The target is tRNA delta-isopentenylpyrophosphate transferase from Hyphomicrobiales.

Target sequence: MNREDIREIFDKFGASLEQDDVWSVQQATVIKHKALERLAAAAGVAFAAPVILRAEADEAVILATGNLGEKTEWSIGEARTVAMVDSGRKNSYGKPIYEAPEGAVGNYQVTPKQAAYPYAMAEKRAKDRVILKLTRLHGLYSEDEADDFKQGARVAVSEPPQVGSGVKERYIQECRNRIAAFKSDDELKAWWASDDRKAQFSQFDLSTDEAAAIKDAASERRRALNAKAAA

Starting minibinder: MKKEEEESIVKELEKLLESEFGVKEAELDSSQTRQILGLALRYVKRRLAKNKGMSPAQAVREAAEEVLEMAKKMLEALKKLKS

Structure prediction before any mutation:
């Protein structure tokens, strides 16, 4: 699902979509929690009381159930807080380096100051997943799910959406796969000339060399399609 | 934990949860299935970290039992919403 598809859904429900509400992390499309809240309010999503499935000092698992008209969806959300420990090492500025203890797993690792949030985070994750399902935002992840993909990617949440190296490489591979899948020269020509393809090459910031490599693959495929049609 | 070991544990968890809970028979979509498996995997890792002598197979069974208990609460709550 691309950004224009997401905007159509937000427009359908009368919710605003800002430029920094959606970004990519590796191969995942991520949407801001606040954007999902605006969408749910505009659409009129109603949540049942959350159901606590697990309640510990450092962990919560919550069931959220929501309605949009007669449509009902549910999901679980979980969060675990893990206190970081002093590694005994220091960074180049002489400050202690903190690390997660071995076997620490969860979608929310915190200093002791932040340890009070497992219930709020679990509920947020569950509700966000329900909103995605009710509004048919297929293949998207909430920002609260993105920390499992890449630790560094979370620090870019407040920045405008940017093309990461893994996302560009995936787009290039999808272009190669699409080229190989065309059944006729006419389909391939139409795609190559399309405004969507040109905009995507710009959006993903393809270099001259990268664009040339895709063009060469397209030319090779066109020759193969034309040879088959002549036989 | 190595990636190969993690993938093996995930496959075993998937089989165990499917056989005992009927996760696929409970009409879970792929997203809900990933959430349950991810939770179970985290419980396996936590048990192995706390109990250095625990076998992976024991950790898998115990983690699956925890997740199944939560799933029973979930199914009861969902039934109440339908009635």
């Amino acid at each position: 699902m691309n950004r224009e598809d997401i905007r159509e859904i937000f427009d359908k429900f009368g919710a605003s979509l800002e430029q920094d509400d959606v970004w990519s992390v590796q191969q995942a499309t991520v949407i801001k929690h606040k954007a999902l809240e605006r969408l749910a309010a505009a659409a009129g999503v109603a949540f049942a009381a959350p159901v606590i499935l697990r309640a510990e000092a450092d962990e919560a698992v919550i069931l959220a159930t929501g309605n949009l008209g007669e449509k009902t969806e549910w999901s679980i959300g979980e969060a675990r807080t893990v206190a970081m420990v002093d590694s005994g090492r220091k960074n180049s500025y002489g400050k202690p380096i903190y690390e997660a203890p071995e076997g620490a797993v969860g979608n929310y690792q915190v200093t002791p100051k932040q340890a009070a949030y497992p219930y709020a985070m679990a509920e947020k994750r569950a509700k966000d997943r329900v909103i995605l399902k009710l509004t048919r935002l297929h293949g998207l992840y909430s920002e609260d799910e993105a920390d499992d993909f890449k630790q560094g990617a979370r620090v870019a949440v407040s920045e405008p959406p940017q093309v990461g190296s893994g996302v560009k490489e995936r787009y290039i591979q999808e272009c190669r796969n699409r080229i190989a899948a065309f059944k006729s020269d006419d389909e391939l020509k139409a795609w190559w000339a399309s405004d969507d393809r040109k905009a995507q090459f710009s959006q993903f910031d393809l270099s001259t060399d990268e664009a040339a490599a895709i063009k060469d693959a397209a030319s090779e495929r066109r020759r193969a399609l034309n040879a088959k049609a002549a036989a | 934990m190595k990636k190969e070991e993690e993938e093996s544990i995930v496959k075993e968890l998937e089989k165990l949860l499917e056989s005992e809970f009927g996760v696929k028979e409970a009409e879970l979509d792929s997203s809900q299935t990933r959430q349950i498996l991810g939770l179970a995997l985290r419980y396996v890792k936590r048990r192995l970290a706390k109990n250095k002598g625990m076998s992976p197979a024991q950790a898998v069974r115990e983690a699956a039992e925890e997740v199944l208990e939560m799933a029973k609460k979930m199914l009861e709550a969902l039934k109440k919403l339908k009635s």

All structures here, and all gains, losses and ties in binding, are computed rather than measured.

## Positions 70 and 78

The binder's Met70 rests against the target's Leu53, Arg54 and Val61, and its Leu78 against target Leu63 and Trp74. Can the Met70Leu, Leu78Asn variant out-bind the starting design?

No, it is predicted to fall short. Leu70 reaches only Leu53, while Asn78 hydrogen-bonds to Trp74 but leaves Leu63. Poorer coverage of this hydrophobic surface is the likely cost.

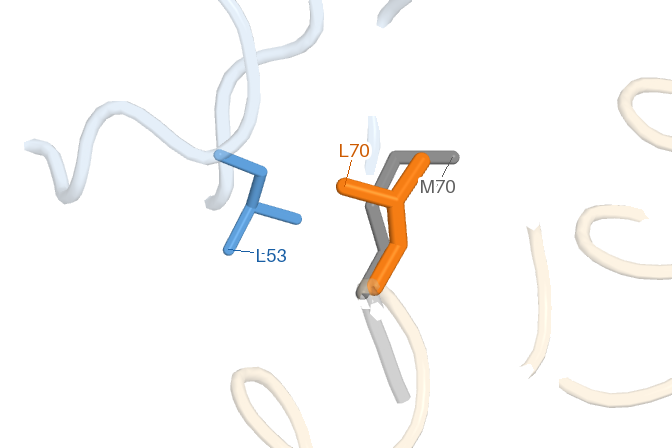
Met70Leu beside target Leu53, with the old binder overlaid on the new pose, the old side chain gray, the new orange and the target blue. In every panel, a dashed line is a polar contact in that particular model; the text follows the consensus of the predictions, so the two can differ.

## Positions 34 and 66

The binder's Arg34 grazes target Tyr141, and its Glu66 forms a salt bridge with target Arg54. Do Arg34Gly and Glu66Asp hurt binding?

No, predicted binding is essentially unchanged, and neither is kept. Gly34 makes no lasting contact, but Asp66 preserves the bridge, so little of value seems lost.

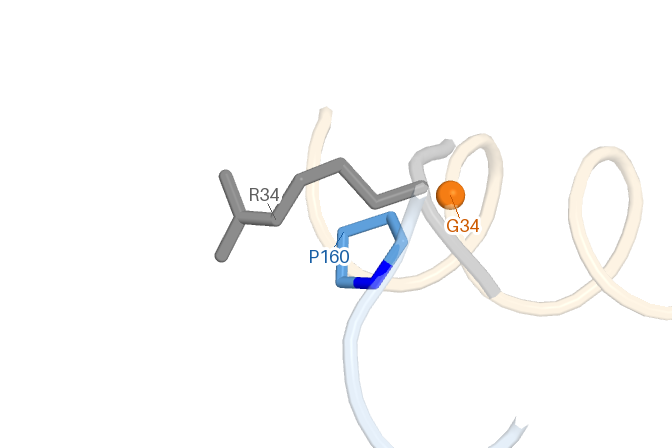
Arg34Gly near target Pro160, with the binders overlaid.

## Positions 14 and 49

Suppose Glu14Arg and Ala49Tyr are introduced, replacing a glutamate with no stable target contact and an alanine that brushes target Gly103. What happens to binding?

Little change is predicted, so the starting design stays. The binder's Tyr49 lies against target Glu102 and Gly103 and hydrogen-bonds to the Glu102 backbone, yet these contacts bring no evident gain.

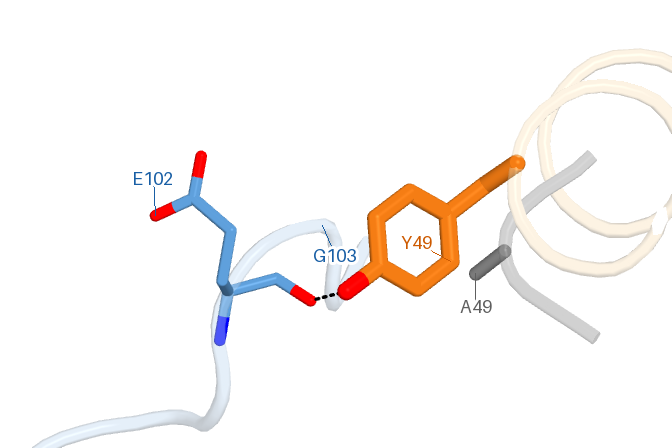
Ala49Tyr beside target Glu102 and Gly103.

## Positions 30, 42, 49 and 70

The binder's Arg42 bridges to target Glu78 and Asp148 but sits near the target's like-charged Arg125. Binder Ser30 is free, Ala49 skims a target loop, and Met70 covers target Leu53, Arg54 and Val61. Would Ser30Arg, Arg42Pro, Ala49Tyr and Met70Ile strengthen the grip?

Yes, predicted binding strengthens, and this becomes the running best. Pro42 settles against target Arg80 and Val105, Tyr49 hydrogen-bonds to target Glu102, Ile70 retains Leu53 and Arg54, and Arg30 stays free. A compact, uncharged ring may suit position 42, though no replacement can be credited alone.

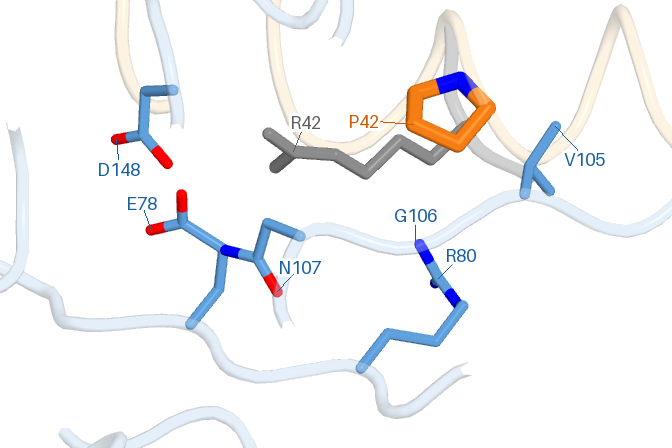
Arg42Pro among target Glu78, Arg80, Val105 and Asp148.

## Positions 32 and 46

The binder's Gln32 leans on target Trp74, while its Arg46 just reaches target Val105. Can the Gln32Arg, Arg46Ile variant out-bind the running best?

No, its computed binding is weaker. Arg32 gains a salt bridge to target Glu73, and Ile46 meets target Arg80 and Val105. However, Arg32 also approaches the target's Lys133, where repulsion may offset those gains.

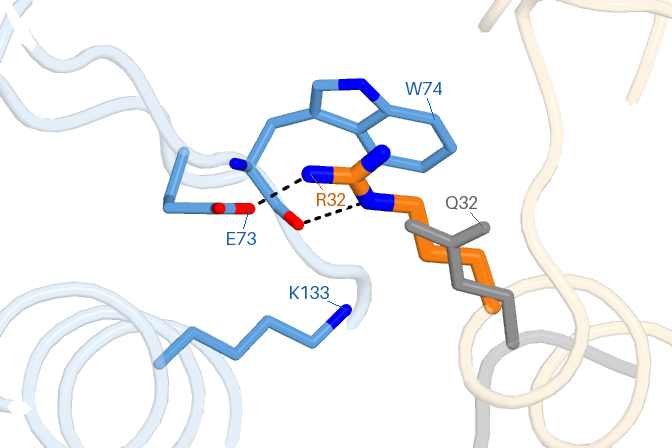
Gln32Arg with target Glu73, Trp74 and Lys133.

## Positions 32 and 78

Binder Gln32 and Leu78 both touch target Trp74, and the leucine also meets target Leu63. Do Gln32Asn and Leu78Phe hurt binding?

Yes, they are predicted to hurt it. Asn32 hydrogen-bonds to the Trp74 backbone, but Phe78 loses Leu63 as the binder shifts. The shorter amide, the bulkier ring or both may fit less well around the tryptophan.

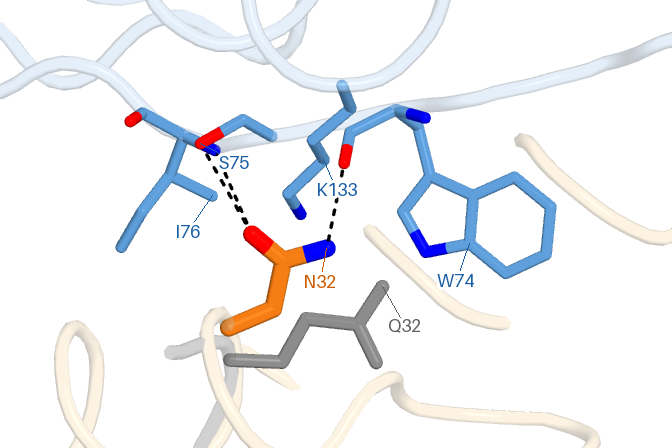
Gln32Asn near target Trp74, Ser75 and Ile76.

## Positions 35 and 39

The binder's Gln35 hydrogen-bonds to the target's Ser75 and Ile76 backbone, and its Leu39 contacts target Val61, Ile76 and Glu78. Suppose Gln35Leu and Leu39Ile are introduced. What follows?

Binding is expected to weaken. Ile39 trades Glu78 for a backbone hydrogen bond to target Arg80. Leu35 touches target Trp74, but its hydrocarbon side chain cannot replace glutamine's hydrogen bonds, a plausible reason for the decline.

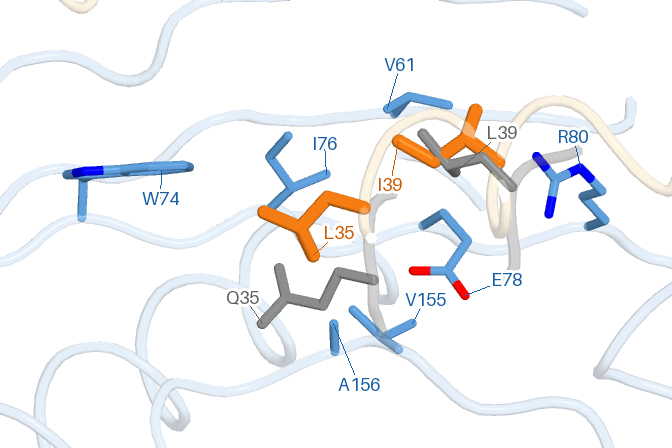
Leu39Ile and Gln35Leu with target Val61, Trp74, Ile76 and Arg80.

## Positions 41 and 78

Binder Leu41 hardly meets target Arg154, whereas binder Leu78 nestles against target Leu63 and Trp74. Would Leu41Val and Leu78Phe tighten the grip?

No, the modelled grip weakens. Val41 makes no stable contact, and Phe78 keeps both partners, but binder Leu28 leaves Trp74. The larger ring might disturb its surroundings, although the contacts offer no clear explanation.

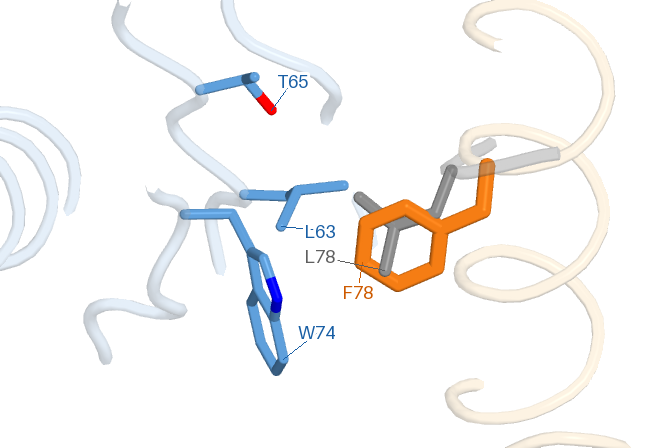
Leu78Phe beside target Leu63, Thr65 and Trp74.

## Positions 43 and 78

The binder's Tyr43 hydrogen-bonds to target Arg54 and Glu59, and its Leu78 spans target Leu63 and Trp74. Can the Tyr43Leu, Leu78Ile variant beat the running best?

No, it falls short in the prediction. Leu43 loses the hydrogen bonds, and Ile78 retains only Trp74. Either loss could matter: leucine offers nothing polar, and isoleucine branches closer to the backbone, changing its fit.

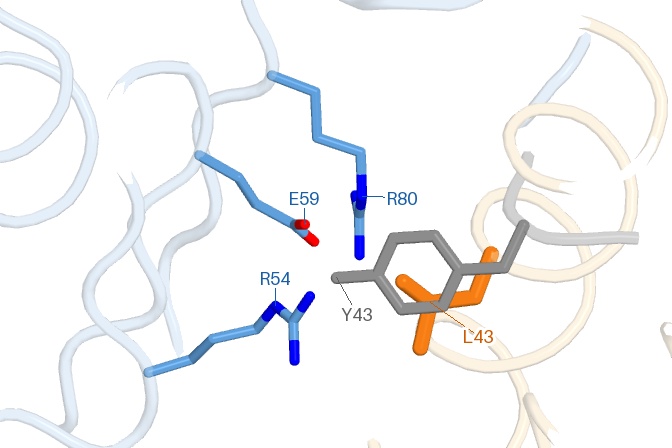
Tyr43Leu among target Arg54, Glu59 and Arg80.

## Positions 7, 14, 66 and 78

Binder Glu7 and Glu14 have no regular target partners, Glu66 pairs with target Arg54, and Leu78 touches target Leu63 and Trp74. Do Glu7Leu, Glu14Met, Glu66Gln and Leu78Val hurt binding?

Yes, predicted binding drops sharply. Neutral Gln66 cannot form the salt bridge, and both Val78 and binder Met74 lose Leu63. Giving up a charge pair and hydrophobic packing together probably loosens the binder's third helix.

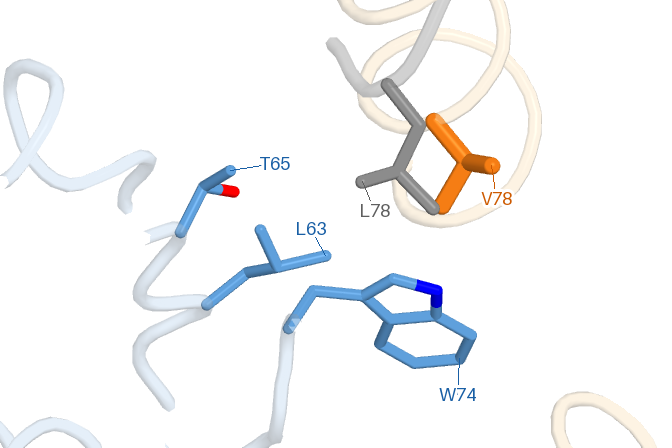
Leu78Val beside target Leu63, Thr65 and Trp74.

## Positions 45 and 70

The binder's Lys45 grazes target Val105, and its Ile70 sits on target Leu53 and Arg54. Suppose Lys45Glu and Ile70Leu are introduced. How does binding respond?

It is expected to change very little, and the running best stands. Glu45 bridges to target Arg154, while Leu70 keeps only Leu53 and binder Gln35 loses its hydrogen bonds. Gains and losses may cancel.

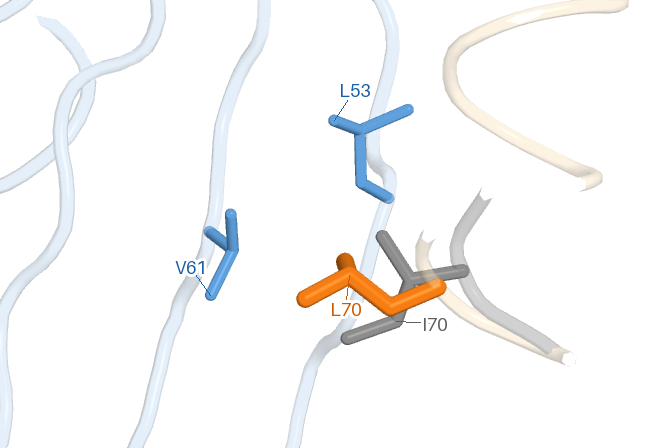
Ile70Leu near target Leu53 and Val61, with the binders overlaid.

## Positions 8 and 40

Neither Ser8, in the binder's first helix, nor Ala40, in its second, consistently touches the target. Would Ser8Glu and Ala40Gly strengthen the grip?

Yes, computed binding improves, and both are carried forward. The new residues also lack contacts, but the binder shifts and its Arg46 regains a salt bridge to target Glu59. The benefit appears indirect, and its cause is uncertain.

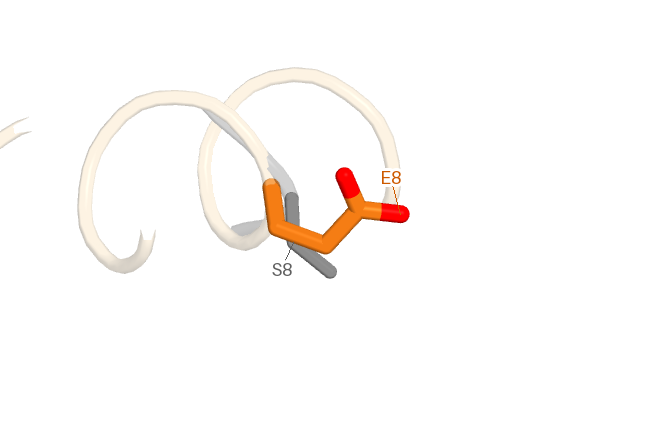
Ser8Glu with the binders overlaid and no target residue near enough to draw.

## Positions 43 and 46

Binder Tyr43 hydrogen-bonds to target Arg54 and Glu59, and binder Arg46 pairs with that same glutamate. Can the Tyr43Phe, Arg46Tyr variant out-bind the running best?

No, it is predicted to fall far short. Phe43 still touches Arg54 but has no hydroxyl for hydrogen bonding, and Tyr46 only skims Glu59. Depriving that carboxylate of both partners is probably costly.

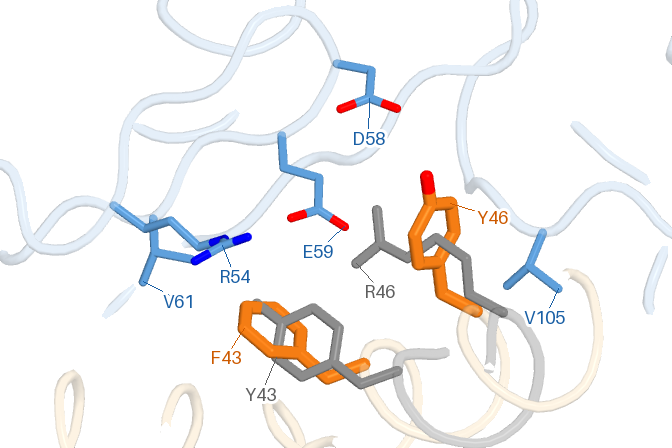
Tyr43Phe and Arg46Tyr with target Arg54, Asp58, Glu59 and Val105.

## Positions 14 and 39

The binder's Glu14 has no lasting target contact, while its Leu39 lies on target Val61, Ile76 and Glu78. Do Glu14Arg and Leu39Ile hurt binding?

No, they are predicted to help, and both join the running best. Ile39 leaves Val61 but makes a backbone hydrogen bond to target Arg80, which binder Tyr43 now also touches. Arg14 stays free. Isoleucine may seat the helix better, which would point to Gln35Leu as the earlier liability, although the surrounding sequence has also changed.

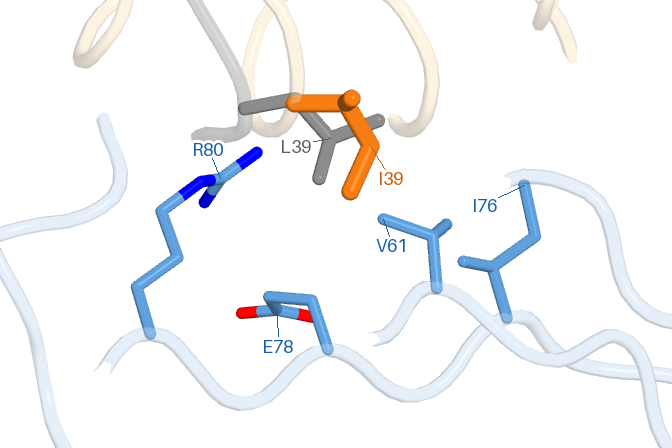
Leu39Ile among target Val61, Ile76, Glu78 and Arg80.

## Positions 27 and 56

Suppose Glu27Gln and Pro56Leu are introduced, in a binder loop and its third helix, where neither old residue holds the target. What happens to binding?

It is predicted to weaken. Neither new residue engages the target, but the binder moves and its Ile39 loses the hydrogen bond to target Arg80. An effect on the binder's own shape is possible, but the contacts leave this unresolved.

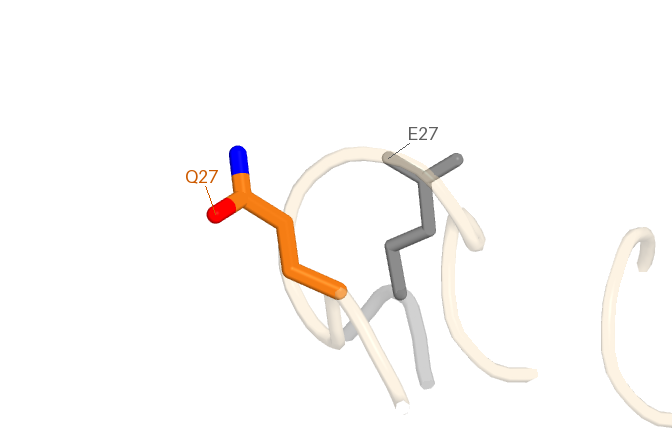
Glu27Gln with the binders overlaid and no target residue within drawing range.

## Positions 35 and 66

Binder Gln35 touches target Trp74 and hydrogen-bonds to the target's Ile76 backbone, while binder Glu66 pairs with target Arg54. Would Gln35Pro and Glu66Asp strengthen the grip?

No, the modelled grip weakens greatly. Asp66 keeps the bridge, as in its earlier tie, so suspicion falls on Pro35. It retains packing but cannot make the hydrogen bond, and it may distort the helix here.

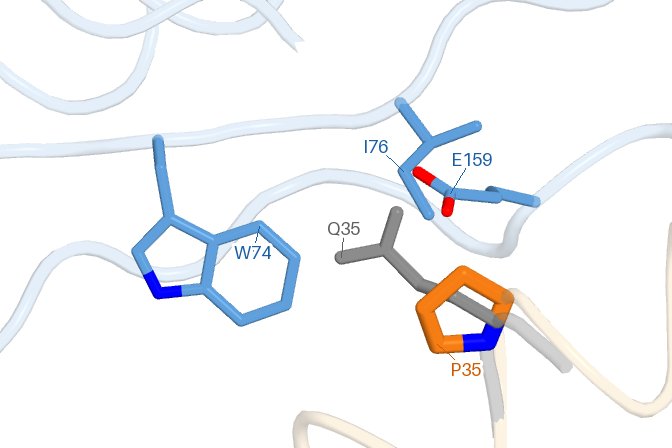
Gln35Pro near target Trp74 and Ile76, with the binders overlaid.

## Positions 32 and 35

The binder's Gln32 and Gln35 both rest on target Trp74, and the latter also bonds to the target's Ile76 backbone. Can the Gln32Asn, Gln35Thr variant out-bind the running best?

No, its predicted binding is far weaker. No reliable arrangement of the complex emerges, so its contacts are unknown. Both side chains are shorter and may fail to reach the target strand.

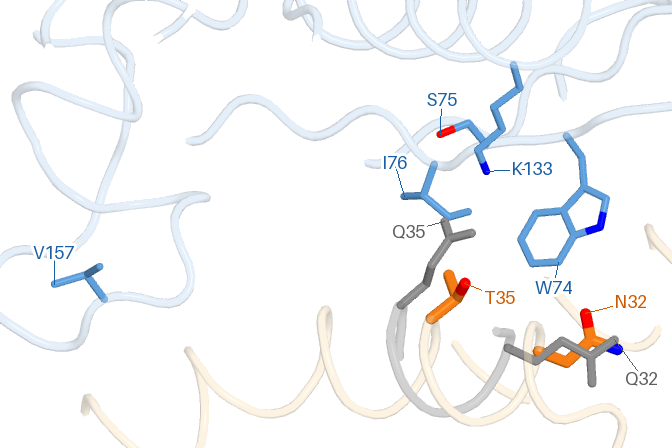
Gln35Thr and Gln32Asn with target Trp74, Ser75 and Ile76.

## Positions 32 and 34

Binder Gln32 contacts target Trp74, and binder Arg34 now lies against target Val157. Do Gln32Asn and Arg34Gly hurt binding?

Yes, the predicted loss is large. Asn32 keeps Trp74, but Gly34 has no side chain to cover Val157. Arg34Gly may cost more than in its earlier tie because the arginine now has a packing partner, though every variant containing Asn32 also loses ground.

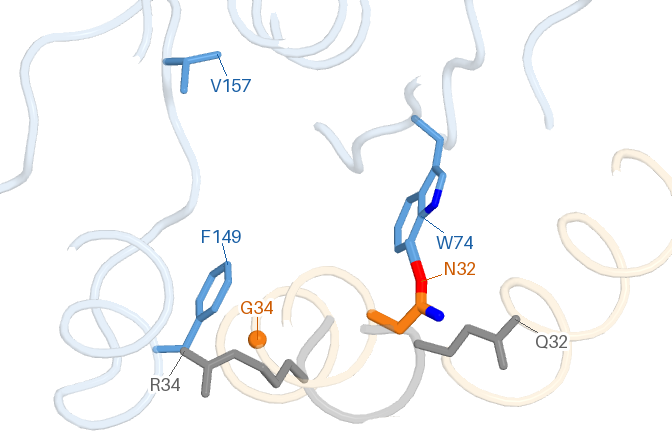
Arg34Gly and Gln32Asn with target Trp74, Phe149 and Val157.

## What the predictions favor

The overall best design carries Ser8Glu, Glu14Arg, Ser30Arg, Leu39Ile, Ala40Gly, Arg42Pro, Ala49Tyr and Met70Ile. It is predicted to bind far better than the start, through a confidently modelled interface.

Final sequence: MKKEEEEEIVKELRKLLESEFGVKEAELDRSQTRQILGIGLPYVKRRLYKNKGMSPAQAVREAAEEVLEIAKKMLEALKKLKS

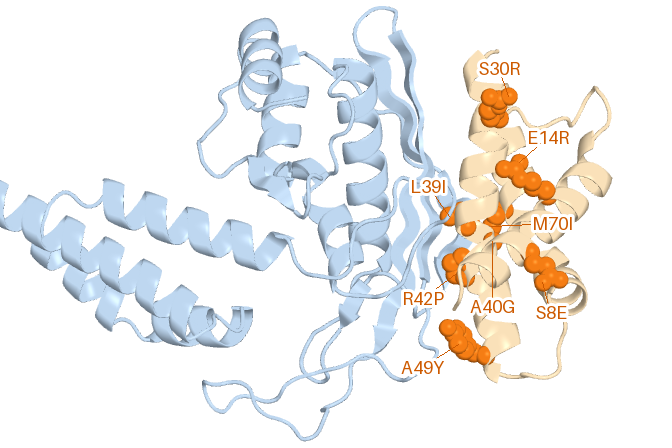
The final complex, with the target pale blue, the binder pale orange and side chains that differ from the start as orange spheres.

The predictions favor two binder helices laid across the target's strands. On the binder's second helix, they favor glutamines at 32 and 35 around target Trp74 and Ile76, a long side chain at 34 against target Val157, and a tyrosine at 43 to hydrogen-bond with target Glu59. Compact, nonpolar Ile39 and Pro42 fit beside target Arg80, although each arrives with other replacements.

On the third helix, they favor an acidic residue at 66 for target Arg54, and hydrophobic residues at 70, 74 and 78 over target Leu53, Val61, Leu63 and Trp74. Leucine is the safest choice at 78, since every variant replacing it fares worse, though none replaces it alone.

The predictions discourage shortening the two glutamines, placing proline at 35, stripping target Glu59 of its polar partners and uncovering target Leu63.